Variants of an antibody Fv against Sporosarcina globispora isomaltosyltransferase

The starting design is an antibody Fv that sits on a patch of loops and strands of the isomaltosyltransferase CtsY from Sporosarcina globispora, using its third heavy-chain loop (CDR-H3) and all three light-chain loops. All structures and outcomes here are computed, so the rankings reflect predicted interfaces and not measured affinities.

The target sequence, which may be one domain of the enzyme, is: VEYEAEFGVQSGVSTNTNHAGYTGTGFVDGFETLGDNVAFDVSVKAAGTYTMKVRYSSGAGNGSRAIYVNNTKVTDLALPQTTSWDTWGTATFSVSLSTGLNTVKVSYDGTSSLGINFDNIAIV

The starting design is: VH: EVQLVESGGGLVQPGRSLRLSCAASGFTFDDYAIHWVRLAPGKGLEWVSGISWDSGSIGYADSVKGRFTISRDNAKNSLYLQMNSLRAEDTALYYCAKDRETRKESDAFDVWGQGTTVTVSS VL: QSVVTQPPSASGSLGQSVTISCTGTSSDVGGYNYVSWYQQHPGKAPKLMIFYVSKRPSGVPDRFSGSKSGNTASLTVSGLQAEDEADYYCSSYAGSNLVFGGGTKLTVL

In silico complex, binder last:
Amino acid sequence: VEYEAEFGVQSGVSTNTNHAGYTGTGFVDGFETLGDNVAFDVSVKAAGTYTMKVRYSSGAGNGSRAIYVNNTKVTDLALPQTTSWDTWGTATFSVSLSTGLNTVKVSYDGTSSLGINFDNIAIV
Amino acid sequence: EVQLVESGGGLVQPGRSLRLSCAASGFTFDDYAIHWVRLAPGKGLEWVSGISWDSGSIGYADSVKGRFTISRDNAKNSLYLQMNSLRAEDTALYYCAKDRETRKESDAFDVWGQGTTVTVSS
Amino acid sequence: QSVVTQPPSASGSLGQSVTISCTGTSSDVGGYNYVSWYQQHPGKAPKLMIFYVSKRPSGVPDRFSGSKSGNTASLTVSGLQAEDEADYYCSSYAGSNLVFGGGTKLTVL
């Protein structure tokens, strides 16, 4: 299941379209202030380990964003440099989710680095 | 102590050329896009040109395309504007301005120089 | 170049609020969230007051606020003070170009 960043609950960030190759109607940027984030309501039928894929662009270098599940930080996800701001990468990691509703955030916190363009997440 | 200092302005005749320079200090120059913005009497601020940190992306206003060339020398912390075929309407105070975001163009300029005056007159 | 329109002047009394508009099109102000506002006092370089439509740089008082609706961005200055008298410019990403509005002279009465 894909969740578009522009349709998540945005805090301190905004949707833009000035780089090609995004899915849906745009991508999110403007991660400038600690706590800036996009939140998603992710519902799963069974508790367990899921694969989370983050589609992003990081033209400035190797970036990172913090991932929170239900207000608990679960990782600092590395976002390796993409060839350009018009090239998109996918970062993948394992995430533990509870039965039913989970709040998943992609956040700029004190351990995050660089500006990035955030396109979507997928939970599989 | 973050500074941008423009130089190279002066009085020139129409059709002639000038080369402006902008010297940067107090920050890591090759981490930021830098732009030229001019202020003309009666017209306010006008974006002229911008160049990314690695020169991989360059833009020009339609009014200067084909006549002006922006460049940078990251080893010398310097930005340049080569202005050819100058016209009276190019008369302005020329600023260089730094994009606030590290290696990502946000088109928000947090540091400006004090400008150098270009006057194009017969 | 793309045209982004500001009123040429605005005024308000000490302690009041004033809103300055910046109207573009769906190809600039309406199409992207890269709108900035600059304050310029006579003889001084412009100062960034607002970026990303509504964010304030460190050191800019919270009485300066930005917003956008459709093709129009707005700068609101509340609690007007004498030092707020200046020229104000908006700017917007416009594709391969950046465009400035024509500027608004704000007078504090």

Numbering is sequential along each chain, and antibody residues are marked heavy or light. Heavy Lys104 forms a salt bridge with target Asp29, hydrogen-bonds to target Asn117 and lies against target Trp85 and Gly115. Target Glu32 pairs with heavy Arg100 and also has the like-charged heavy Glu101 nearby. Light Tyr32, Tyr34 and Tyr93 gather around target Asn18, while light Asn33 runs along target Ser14 to Asn16. Light Tyr52 covers target Gly30 and Glu32, and light Lys55 pairs with target Asp36.

In round 1, heavy D107T leaves predicted binding unchanged. Neither aspartate nor threonine keeps steady contact with the target from this CDR-H3 position. Contacts shift elsewhere in the loop with no net effect, and the starting design remains the running best.

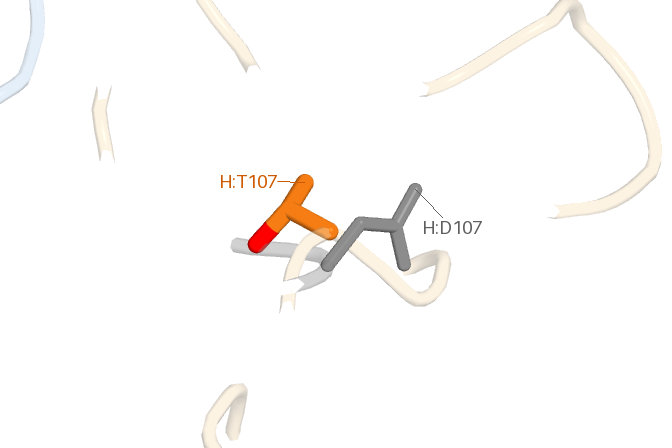
Heavy D107T is shown with the old side chain in gray and the new in orange; target residues, blue in the close-ups, are too distant to be drawn here. These views use one predicted model apiece and draw its polar contacts as dashes; a bond that most other predictions lack is treated as absent in the text.

Round 2 tests light Y32H, which ranks level with the running best. The CDR-L1 tyrosine rests against target Asn18, whereas histidine only grazes target Asn16. A smaller aromatic ring appears to serve about as well, but the mutation is not kept.

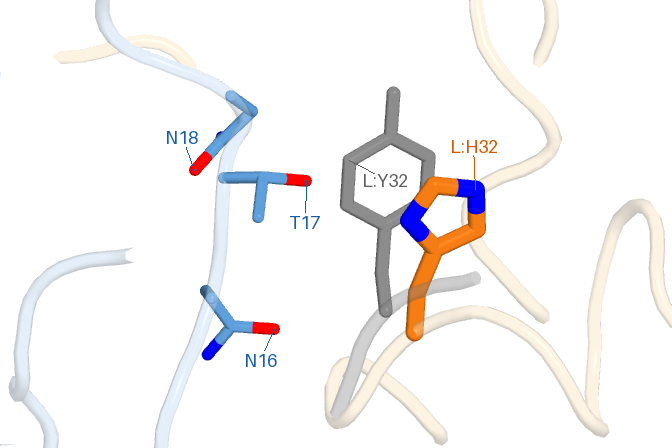
Light Y32H is shown with target Asn16, Thr17 and Asn18.

With heavy D107Y in round 3, predicted binding is improved. Where aspartate has no lasting contact, tyrosine just reaches target Asn18. The larger ring may help fill the edge of the interface, but so faint a contact hardly explains the gain, especially as heavy Glu105 now approaches the like charge of target Asp29. The mutation is carried forward.

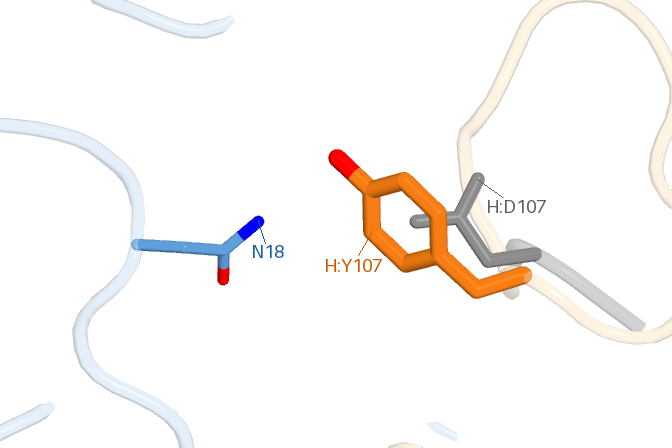
Heavy D107Y is shown with target Asn18.

Light Y32T, in round 4, ranks far lower. The tyrosine ring that meets target Asn18 gives way to a short, branched side chain, and the antibody can no longer be placed reliably on the target. Since histidine is tolerated, loss of the ring is a plausible cause. Light Tyr32 stays.

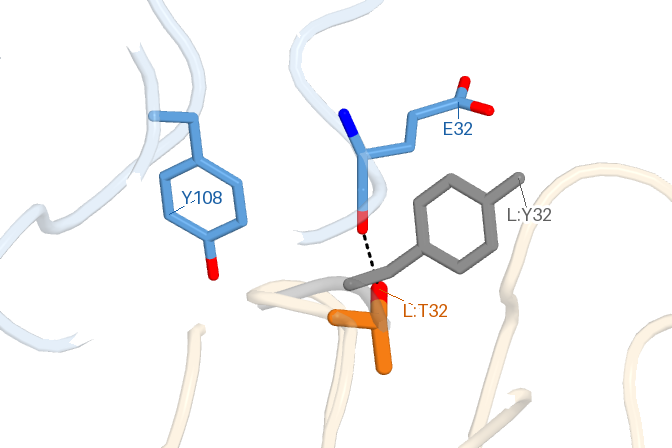
Light Y32T is shown with target Glu32 and Tyr108, the old binder overlaid on the new pose.

Round 5 introduces heavy E101K, and predicted binding is unchanged. Reversing the charge turns a close approach between two acids into a salt bridge with target Glu32. That would ordinarily be favorable, but losses elsewhere, including the hydrogen bond from light Lys55 to the backbone of target Gly30, may offset it. The lysine is not retained.

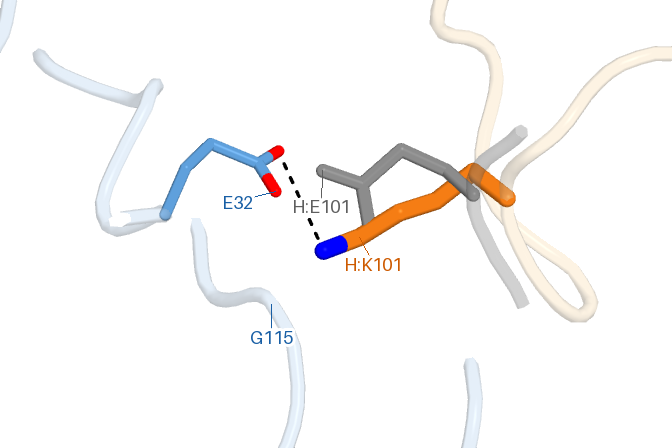
Heavy E101K is shown with target Glu32 and Gly115.

In round 6, light Y32W greatly reduces predicted binding. Tyrosine sits against target Asn18, but with tryptophan the complex is too uncertain for contacts to be assigned. Aromatic character alone is evidently not enough, and the variants together suggest a place suited to a single ring. The mutation is dropped.

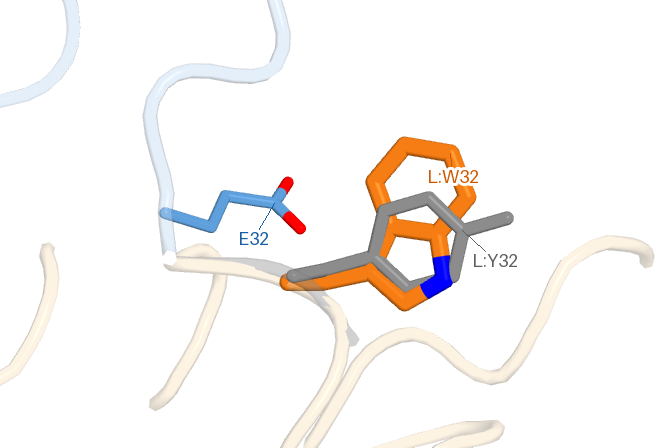
Light Y32W is shown with target Glu32, the old binder overlaid on the new pose.

Heavy K104Y, in round 7, ranks about the same as the running best. Tyrosine replaces the salt bridge to target Asp29 with a hydrogen bond, keeps the bond to target Asn117 and still lies against target Trp85 and Gly115. This suggests that reach and a polar tip matter more here than positive charge. The running best keeps its lysine.

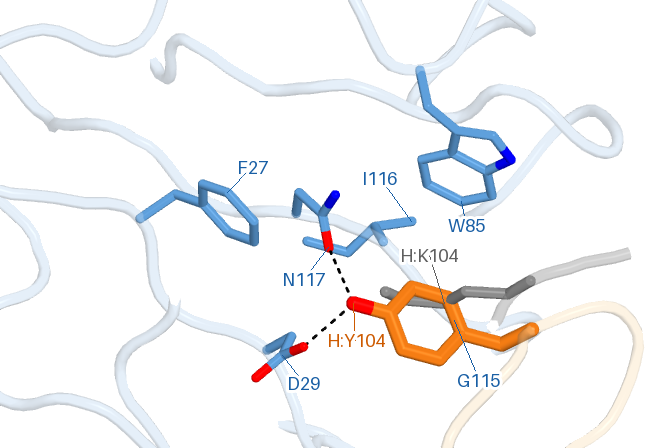
Heavy K104Y is shown with target residues including Asp29, Trp85, Gly115 and Asn117.

Round 8 brings heavy T102Y, which ranks higher. Threonine only brushes target Ala60, while the tyrosine ring settles against both Ala60 and Leu114 of the target. Covering these nonpolar loop residues may contribute to the gain. Heavy Tyr102 joins heavy Tyr107 in the running best.

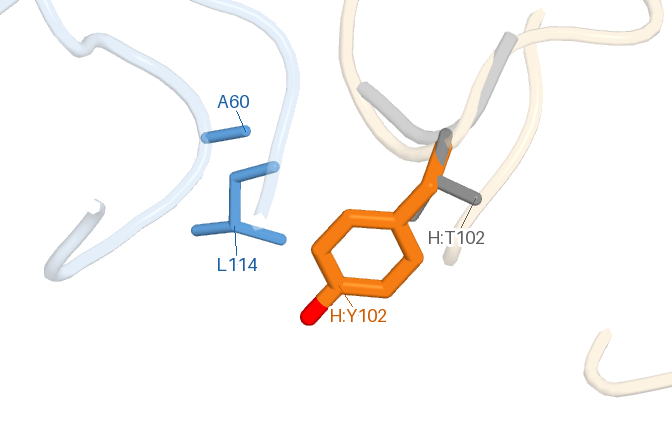
Heavy T102Y is shown with target Ala60 and Leu114.

With heavy E101Y in round 9, predicted binding is reduced. Tyrosine removes the like-charge pairing, lies against target Glu32 and Gly115, and hydrogen-bonds to the backbone of target Phe31. Meanwhile light Tyr52 leaves target Glu32 and bonds to the backbones of target Ser14 and Asp29. These mostly favorable-looking contacts do not explain the decline, and the mutation is set aside.

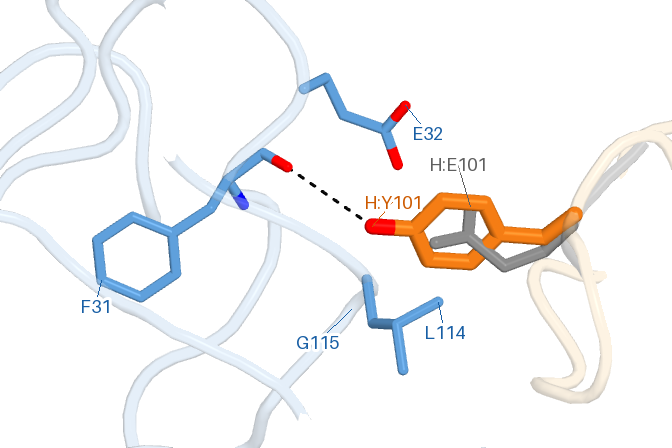
Heavy E101Y is shown with target Phe31, Glu32, Leu114 and Gly115.

Round 10 tests heavy K104I, and the variant ranks far lower. It has no dependable modelled position on the target. Isoleucine is shorter than lysine and nonpolar, so it cannot make the bonds to target Asp29 and Asn117 that lysine and tyrosine both supply, which probably accounts for the loss. Heavy Lys104 stays.

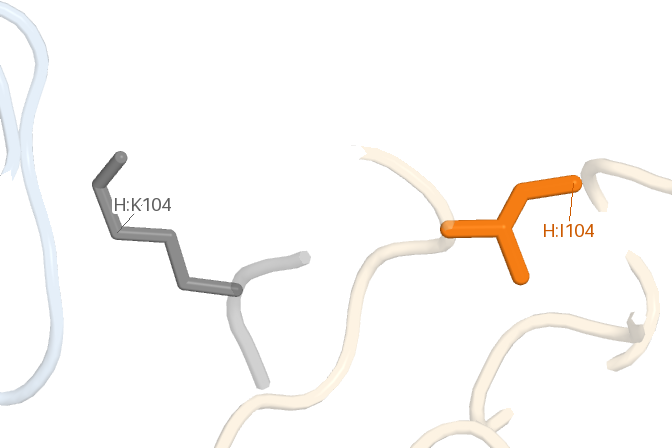
Heavy K104I is shown with the old binder overlaid on the new pose and no target residue near enough to draw.

In round 11, light Y52D sharply reduces predicted binding. The CDR-L2 tyrosine covers target Gly30 and Glu32, whereas the aspartate variant yields no trustworthy arrangement of the complex. Losing the ring and bringing a negative charge toward an acidic surface could each be responsible, and this round cannot separate them. The tyrosine is retained.

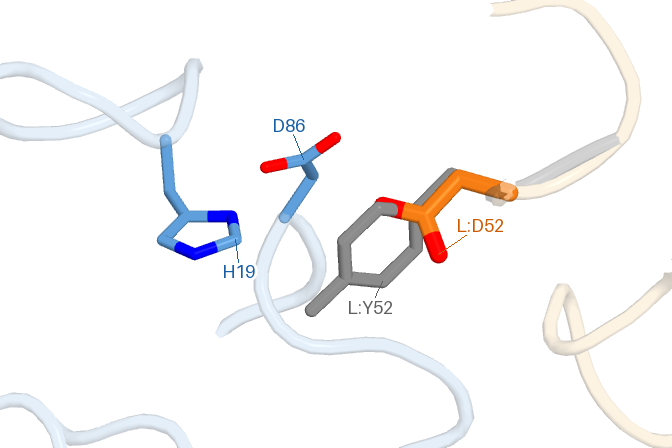
Light Y52D is shown with target His19 and Asp86, the old binder overlaid on the new pose.

Heavy E101W, in round 12, improves predicted binding. In place of an acid beside target Glu32, tryptophan offers that residue a hydrogen bond and rests on target Gly30. Light Tyr52 also shifts from target Glu32 toward target Val13 and Ser14. Lysine and tyrosine remove the same repulsion without benefit, so the particular fit of the indole is the likelier reason. The mutation is carried forward.

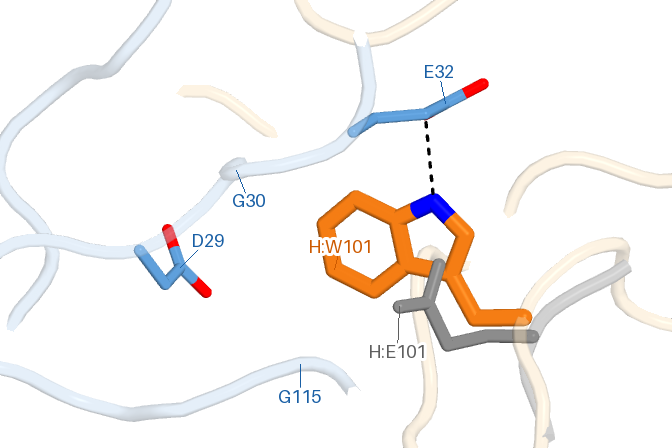
Heavy E101W is shown with target Asp29, Gly30, Glu32 and Gly115.

Round 13 introduces heavy Y102I, with no appreciable change in rank. Isoleucine only skims target Ala60 and gives up the tyrosine's contact with target Leu114, so that coverage is not essential in this background. A new hydrogen bond from heavy Arg103 to the backbone of target Ala60 may compensate, or more nonpolar bulk than threonine offers may suffice. Heavy Tyr102 remains.

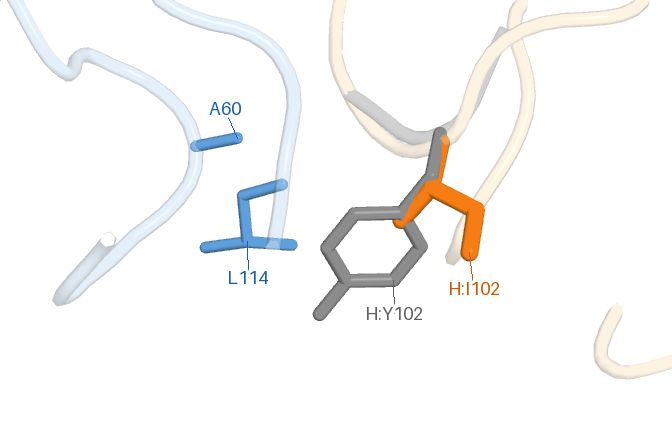
Heavy Y102I is shown with target Ala60 and Leu114.

With light N33L in round 14, the design ranks far lower. Leucine still meets target Ser14 and also touches target Asp29, but the asparagine's hydrogen bond to the backbone of target Thr15 is gone, as is the bond from its own backbone to target Asn16. Heavy Trp101 also loses its bond to target Glu32. The asparagine probably helps align CDR-L1 along this target strand, and it is kept.

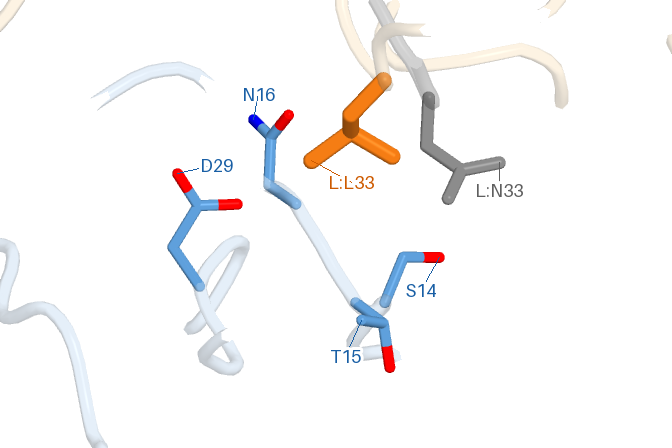
Light N33L is shown with target Ser14, Thr15, Asn16 and Asp29.

The best design overall is that of round 12, carrying heavy D107Y, T102Y and E101W. It ranks far higher than the start, and its interface is predicted with confidence.

Its sequence is: VH: EVQLVESGGGLVQPGRSLRLSCAASGFTFDDYAIHWVRLAPGKGLEWVSGISWDSGSIGYADSVKGRFTISRDNAKNSLYLQMNSLRAEDTALYYCAKDRWYRKESYAFDVWGQGTTVTVSS VL: QSVVTQPPSASGSLGQSVTISCTGTSSDVGGYNYVSWYQQHPGKAPKLMIFYVSKRPSGVPDRFSGSKSGNTASLTVSGLQAEDEADYYCSSYAGSNLVFGGGTKLTVL

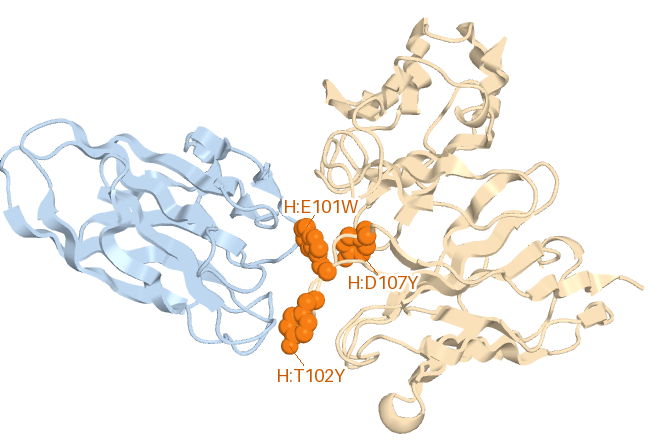
The final complex is shown with the target in pale blue, the antibody in pale orange and the side chains that differ from the start as orange spheres.

Against this target, the predictions favor a binder that offers polar partners to the acidic target residues Asp29, Glu32 and Asp36 and surrounds them with aromatic rings. Heavy position 104 does best with a long side chain, lysine or tyrosine, whose tip bonds to target Asp29 and Asn117. Tryptophan is preferred at heavy 101, tyrosine or isoleucine at heavy 102, and tyrosine at heavy 107, though the reason there is unclear. The light chain is favored with a single aromatic ring at 32, a hydrogen-bonding asparagine at 33 and tyrosine at 52. Heavy Arg100, light Tyr34 and light Lys55 also carry the modelled interface, but no round tests them. The predictions argue against aliphatic side chains at heavy 104 or light 33, aspartate at light 52, threonine or tryptophan at light 32, and tyrosine at heavy 101.